# Nanobody side-chain changes at a strand-rich site on Cas4

A surface that mixes backbone polar groups, small hydrophobic side chains and charges poses a compound problem: a binder must cover the nonpolar patches while replacing the hydrogen bonds that polar groups lose when water is displaced. The site examined here, on the CRISPR-associated exonuclease Cas4 from Chloroflexota, presents this mixture across β-strands and neighboring loops and helices.

Target sequence: MPPWAQGWQGGRAKMFSVTDLKQAVYCERIPYFDRCLPGLSVLKTPKMAEGAIQNETEEDRERRRSLRAYGLQRGARRYEVALASERLGLSGVLDMLITVEEDGAVVERIPVDYKNADPRPGGVAGWHGSEVWRNWRMQLAAYAVLVEDAWPDDPPVRRGFIYAIPVGRAFEVEMTDALRARARGLPERLRDMVEREIMPEAPDDRRRCSACEYRRFCNDI

Starting nanobody: DVQLVESGGGLVHPGGSLRLSCAASGRTSRLLLMGWFRQAPGKDREFVAAIIFFGDLRYYADSVQGRFTISRDNDKNSVYLQMNSLKPEDTAVYYCAALKPGFSLNDAEDYEYWGRGTQVTVSS

The two are predicted to dock like this:
Amino acid sequence: MPPWAQGWQGGRAKMFSVTDLKQAVYCERIPYFDRCLPGLSVLKTPKMAEGAIQNETEEDRERRRSLRAYGLQRGARRYEVALASERLGLSGVLDMLITVEEDGAVVERIPVDYKNADPRPGGVAGWHGSEVWRNWRMQLAAYAVLVEDAWPDDPPVRRGFIYAIPVGRAFEVEMTDALRARARGLPERLRDMVEREIMPEAPDDRRRCSACEYRRFCNDI
Amino acid sequence: DVQLVESGGGLVHPGGSLRLSCAASGRTSRLLLMGWFRQAPGKDREFVAAIIFFGDLRYYADSVQGRFTISRDNDKNSVYLQMNSLKPEDTAVYYCAALKPGFSLNDAEDYEYWGRGTQVTVSS
């Protein structure tokens, strides 16, 4: 049995996507329902991919976009970057990665996530803006720690960007030590929750529950 | 070294189905994912589908979404591509490929390991 196959056998409880971490910031019950109550998780069928790889129109625009949109004079860009960390039990595909080199050495790697929404207050229909921003920051931080694990000898990831397509602007996100630590710790917490089948507490702020697709089920228990 | 061997290609009428298989062998411990590319005559290789082994994450090109399904056998180093509702535009040599972490899943130039290809022909 090859090591990569052995580590992932029966591993739904051990492996999380970057999307799972984003959802956990919103409500930890969501990844719990997805993993422990699979009848509710019909939306994750094989035909409904984690995400379409088709940002090709935006990728074409990005190829021509000046790096000054990110406050950079130079950098190499890679798109649809596959990332995984066996140690963290985390994987995902990052929209774009900027690598900056000086004198033949990598000095910075900058994850960029594209969003078809405006992250500013009042800019996202149907969502409270601060909760959307919090989710997107965790998603970007999950990519940041995956980048660090893919290149452990390179400098830590200190920033990333949310590129808001409707606004045509990049918004910088600082990758603080606290944010990266939260992103590194969350897969283990979720793994423990799922393996022990202990349903987490509902969020303290119940205003977010009005938009939750599990709302009816969650209210009945 | 990693070796990839495709099988299952052939001739099929429009609207038909085929199932491709790719078996991986050798030093596979560093692989993140396996995927499929295709190349029609006179065109560049284009991404079709990929599956990330960690978490069973699946990705598809827009042109095949809803018609093709990528899967893997948990007990074997094999990946499958179920192709339904085939169209003449799907005619190509289909290549299995494997990728390490940190590289672009839809860029053929980033893939380190390739199979020899299997012909799929969709014709009346």

All structures and binding outcomes below are computed, and none is measured. Numbering runs sequentially along each chain and follows no antibody scheme. Residues belong to the nanobody unless assigned to the target.

In the starting model, CDR3 pairs with the target backbone: G102 and F103 hydrogen-bond to target A82, and L105 to target E80. S104 bonds to the backbone of target Y79, and D110 forms a salt bridge with target R78. In CDR1, L32 rests on target A82, L83 and A84, while CDR2 places F54 against target W8, M15 and A84. Each step is compared with the baseline, the best design up to that point.

## Step 1: S29Y/L32F/F54Y/S104T

The combination S29Y/L32F/F54Y/S104T is strongly disfavored by the calculation and is discarded. In the baseline, S29 grazes target W4, L32 and F54 both meet target A84, and S104 bonds to target Y79. Every replacement adds bulk, so crowding is plausible, but the variant cannot be placed reliably on the target and no single change can be blamed.

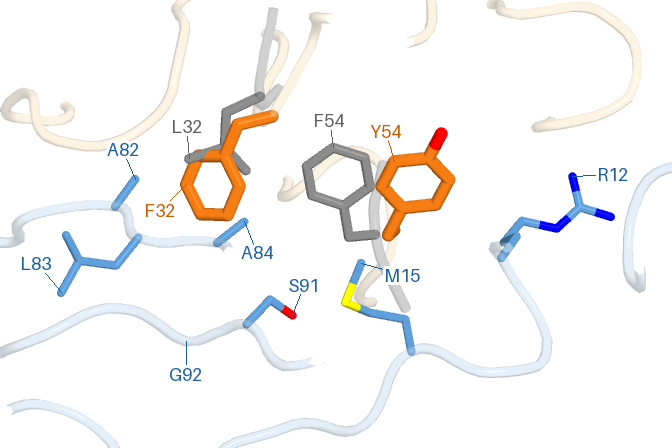
F54Y and L32F near target M15, A82, L83, A84 and S91, with old side chains in gray, new ones in orange and target residues in blue. Each close-up shows one of several predicted models, with close polar atoms joined by dashes; some don't hold up in repeat predictions, and the text doesn't count them.

## Step 2: L57R

L57R is predicted to diminish binding, so leucine stays. This CDR2 residue lies against target S17, E50 and S91. Arginine could in principle pair with the glutamate, but the model yields no dependable arrangement. A long, charged side chain may be a poor substitute for compact nonpolar packing here.

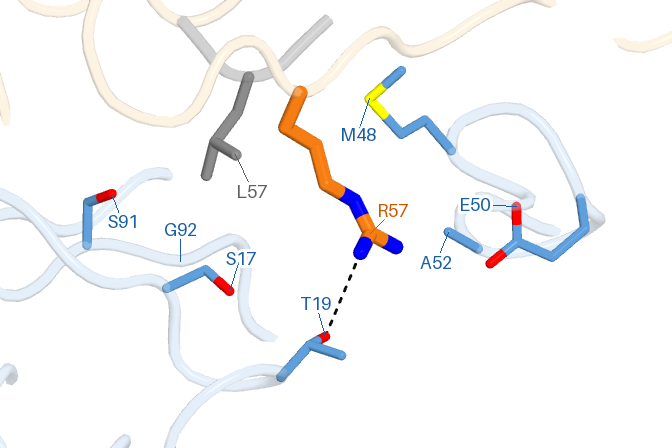
L57R with target S17, E50, S91 and G92.

## Step 3: N106R

The predicted effect of N106R is neutral, and the baseline is unchanged. In CDR3, asparagine touches target I53 and E80, whereas arginine forms salt bridges with target E56 and E80. The nanobody also shifts, separating F47 from target I53 and L57 from target S17, and breaking the backbone hydrogen bond from F54 to target S91. These losses may cancel the benefit of charge pairing.

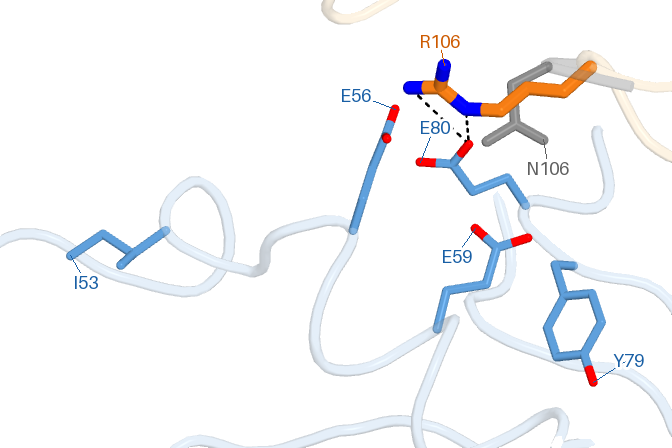
N106R with target I53, E56 and E80.

## Step 4: L31V

L31V leaves predicted binding essentially unchanged and is not adopted. Neither side chain at this CDR1 position makes a persistent contact with the target, which is consistent with the lack of effect.

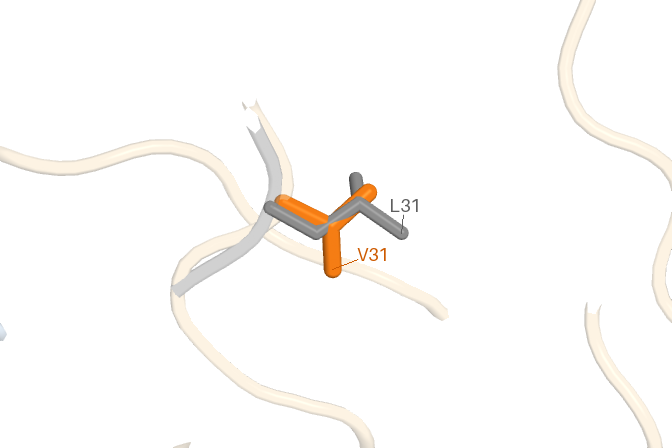
L31V, with no target residue near enough to be drawn.

## Step 5: I52L/F53W/G55V/N106R

The combination I52L/F53W/G55V/N106R is predicted to stabilize the complex and becomes the baseline. In CDR2, L52 settles against target G92 and V93, which isoleucine only brushes. V55 supplies a side chain where glycine has none and meets target M15 and S17. W53 makes no lasting contact, while R106 again bridges to target E56 and E80.

The nanobody moves, bringing L105 against target E80 and framework D62 near the like-charged target E56. F47 loses target I53, and F54 loses target A84 and its bond to target S91. Since N106R alone is neutral, fuller nonpolar packing by CDR2 is a reasonable explanation, although the contributions are not separated.

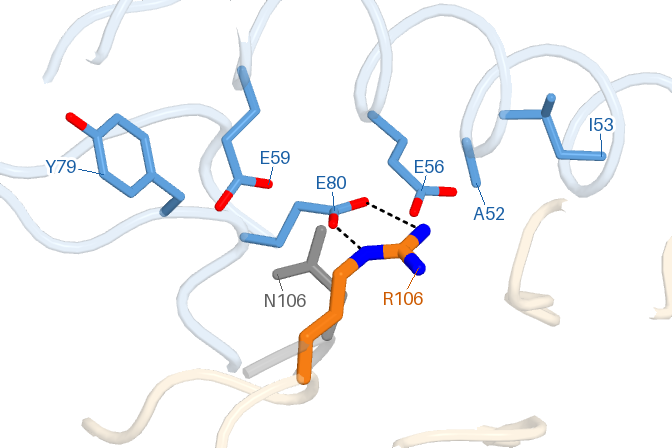
N106R, one change of this set, with target E56, E59 and E80.

## Step 6: L32V/L33F/S104V/R106K

L32V/L33F/S104V/R106K has a negative predicted effect and is set aside. In a shifted complex, V32 touches target W8 and A84, and F33 takes over the contacts of L32 with target A82, L83 and A84. V104 leans on target R78 but has no hydroxyl to bond with target Y79. K106 retains the salt bridge to target E80 but not the one to target E56. The lost polar interactions may outweigh the new packing.

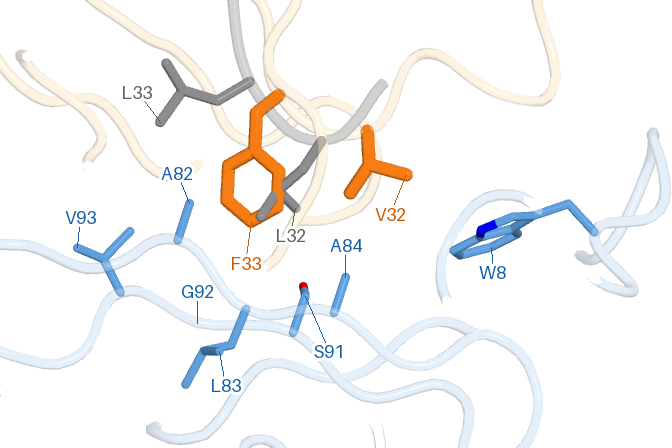
L32V and L33F with target W8, A82, L83 and A84.

## Step 7: F54L

F54L is neither favored nor disfavored by the calculation, and phenylalanine is retained. Leucine preserves the contact with target M15, while L52 trades target V93 for target S91. An aromatic ring appears unnecessary for covering the methionine.

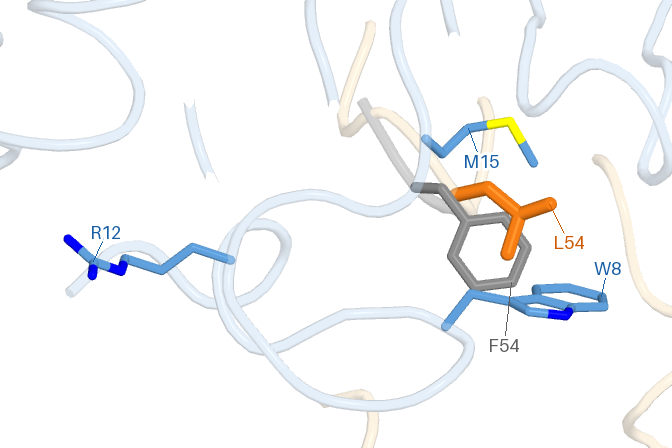
F54L with target W8, R12 and M15.

## Step 8: S104T

On its own, S104T is predicted to destabilize the complex and is not kept. Threonine retains a hydroxyl, but it bonds to target R78 instead of the backbone of target Y79. Valine in step 6 also loses that backbone bond, suggesting that the position suits a small, unbranched hydrogen-bonding side chain.

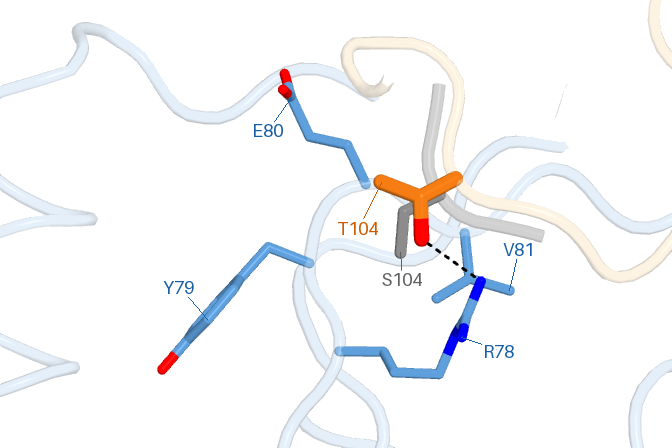
S104T with target R78, Y79, E80 and V81.

## Step 9: L105Y

The calculation disfavors L105Y, so the baseline stands. Tyrosine maintains the backbone bond to target E80 and the packing against target E80 and V93, and it adds a hydrogen bond to that glutamate. These contacts do not explain the decline, but they show that an extra hydrogen bond need not improve a design.

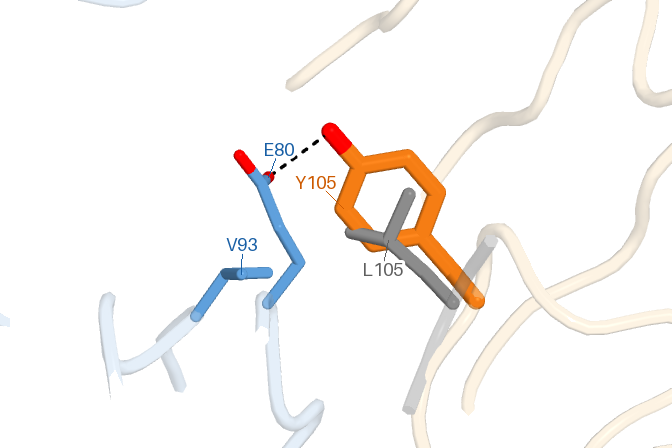
L105Y with target E80 and V93.

## Step 10: G102S

For G102S the predicted effect is negative, and glycine remains. Serine preserves the backbone bond to target A82 and adds contact with target W151. With no contact lost, the cause is uncertain. Glycine may allow a backbone conformation or a close approach that a side chain hinders.

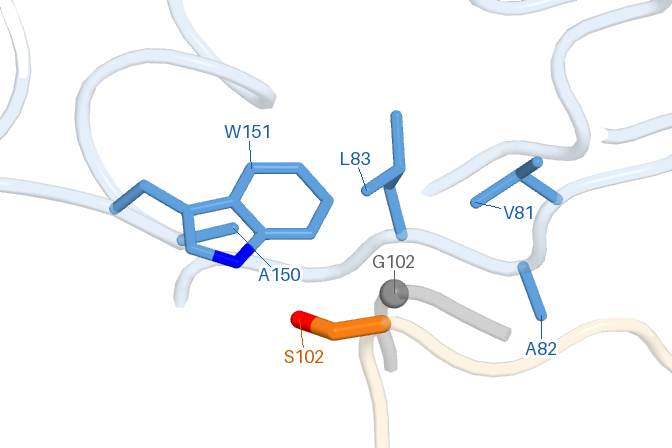
G102S with target V81, A82, A150 and W151.

## Step 11: L33Y

L33Y is predicted to diminish binding sharply and is dropped. L33 only skims target A82, and the tyrosine variant has no reliable bound geometry. Phenylalanine does find a place in step 6, though next to a smaller residue 32 and in a disfavored design. The added hydroxyl, or a ring crowded beside L32, may disturb CDR1.

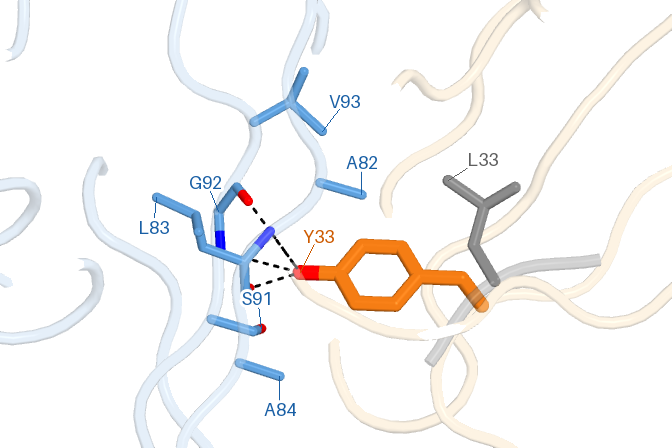
L33Y with target A82, L83, A84 and V93.

## Step 12: V55W

V55W is disfavored by the calculation, leaving valine in place. Tryptophan keeps the contacts with target M15 and S17, reaches target R12, F16 and R35, and hydrogen-bonds to target S91. However, L52 parts from target G92. The large ring may gain its contacts at the expense of the fit of the surrounding loop.

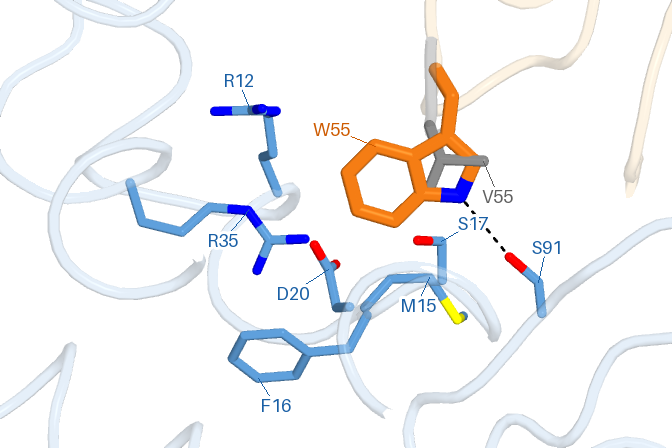
V55W with target R12, M15, F16, S17, R35 and S91.

## Step 13: L32K/L57F/L105Y/D110N

Together, L32K/L57F/L105Y/D110N are predicted to destabilize the complex severely, and none is carried forward. The new contacts cannot be assigned with confidence. L32K puts a charge at a position facing nonpolar target A82, L83 and A84, and D110N removes the charge that pairs with target R78. L57F enlarges a residue in marginal contact with target G92, and L105Y is already disfavored alone. Any of these could contribute.

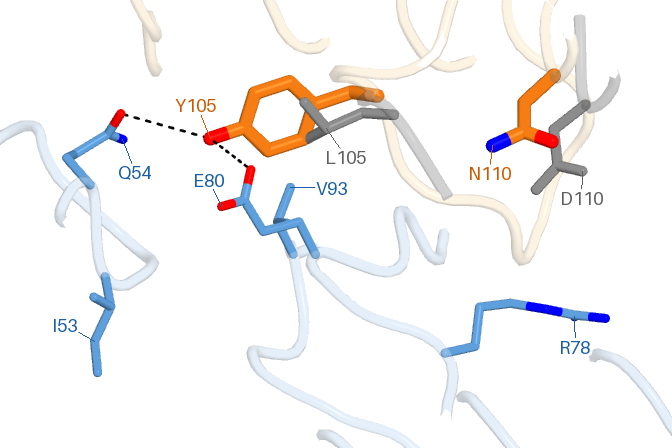
L105Y and D110N with target R78, E80 and V93.

## Step 14: F54W

F54W makes no appreciable difference to predicted binding and is not adopted. Tryptophan still covers target M15 and extends to target W4, S85 and E86, while L52 loses target V93. Leucine, phenylalanine and tryptophan thus perform alike, suggesting that hydrophobic side chains of varied size can serve here.

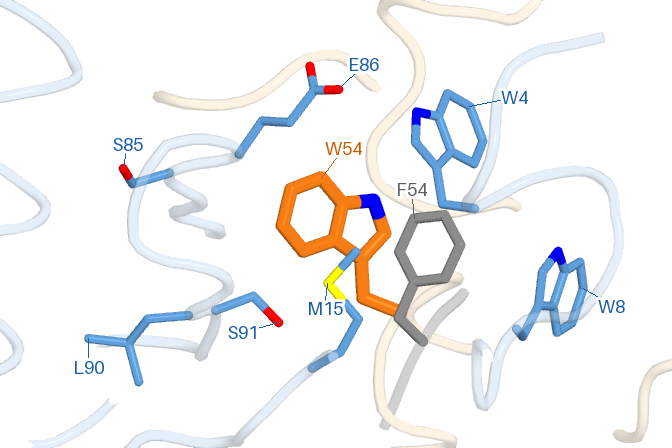
F54W with target W4, M15, S85 and E86.

## Step 15: D107E

D107E is predicted to boost binding and enters the baseline. Aspartate at this CDR3 position has no stable partner on the target. Glutamate, longer by one methylene, forms a salt bridge with target R63 in a helix. It also approaches the like-charged target E59, but the attraction apparently outweighs that repulsion.

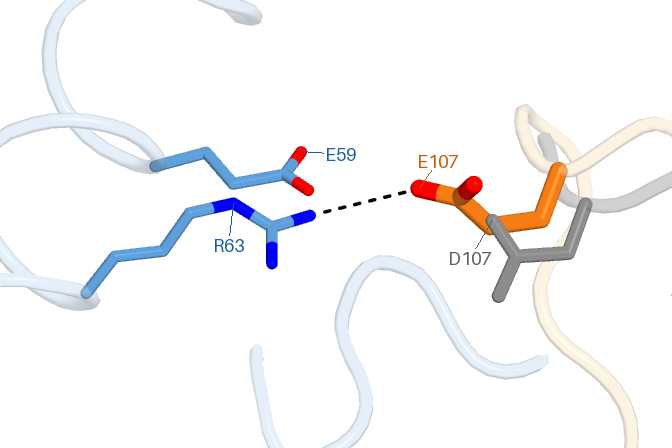
D107E with target E59 and R63.

## Step 16: T28W/V55N/F103T/D110Y

The predicted effect of T28W/V55N/F103T/D110Y is strongly negative, and the set is discarded. W28 gains contact with target A5, and T103 preserves the backbone bond to target A82. Polar N55, however, gives up valine's packing on target M15, F16 and S17 for glancing contacts, and Y110 cannot form the salt bridge to target R78. These two losses are plausible causes, though neither is tested alone.

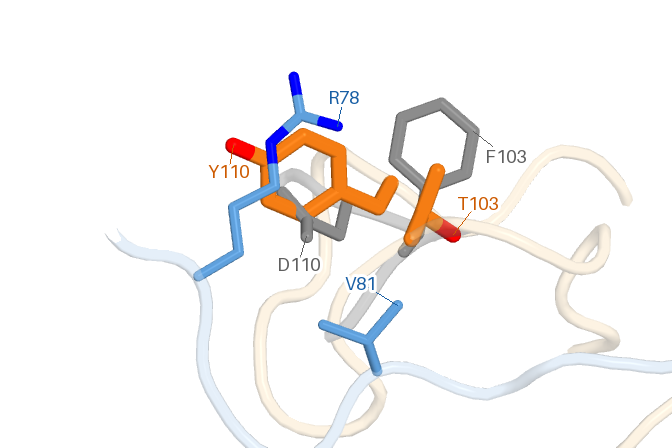
F103T and D110Y with target R78 and V81.

## Step 17: L32A

L32A is strongly favored by the calculation and is retained. Alanine still touches target A82 and L83 but no longer covers target A84. The nanobody repositions so that L33 rests on target A82 and F54 meets target A84 and E86. Removing bulk probably lets the neighboring residues seat more closely. Valine in step 6 is also smaller than leucine, but the accompanying changes obscure its effect.

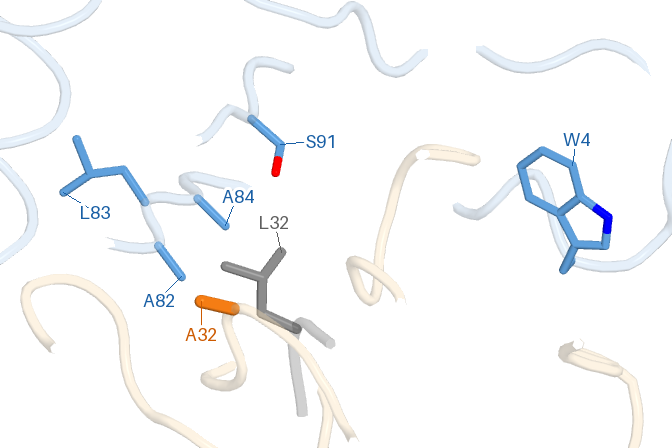
L32A with target A82, L83 and A84.

## The resulting design

The best design overall carries L32A/I52L/F53W/G55V/N106R/D107E. The calculation strongly favors it over the starting nanobody and models its interface with confidence.

Final sequence: DVQLVESGGGLVHPGGSLRLSCAASGRTSRLALMGWFRQAPGKDREFVAAILWFVDLRYYADSVQGRFTISRDNDKNSVYLQMNSLKPEDTAVYYCAALKPGFSLREAEDYEYWGRGTQVTVSS

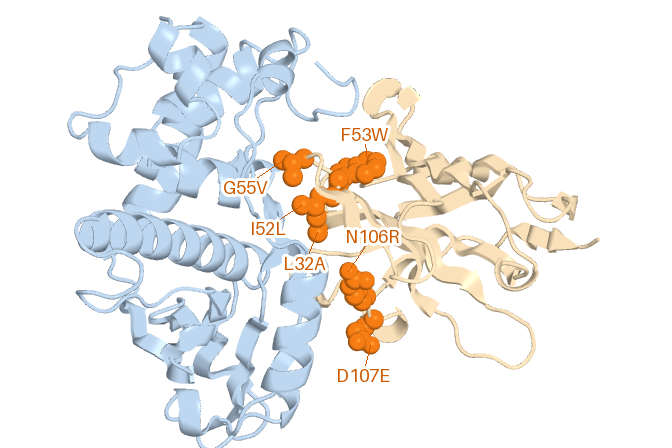
The whole final complex, with the target in pale blue, the nanobody in pale orange and the side chains that differ from the start as orange spheres.

## What the target wants from a binder

The predictions favor a CDR3 that pairs with the target strand through the backbones of G102, F103 and L105. Glycine at 102, serine at 104 and leucine at 105 each outperform the larger replacement tested alone. Complementary charges flank this core, with D110 facing target R78 and R106 facing target E80, although arginine brings no gain by itself. Glutamate is favored over aspartate at 107, but its bridge to target R63 is not a steady contact in the final model.

In the other loops, the predictions favor compact nonpolar side chains: alanine at 32 and leucine at 33 around target A82, leucine at 52 over target G92 and V93, and valine at 55 against target M15, F16 and S17. Support for L52 comes only from a combined change. Position 54 accepts hydrophobic residues of several sizes.

The calculations argue against tyrosine at 33 or 105, tryptophan at 55, arginine at 57 and branching at 104. Less directly, they argue against adding bulk or charge at 32 and removing the charge at 110. At this site they generally favor modest side chains that let the loops sit together on the target over larger ones that merely touch more of it.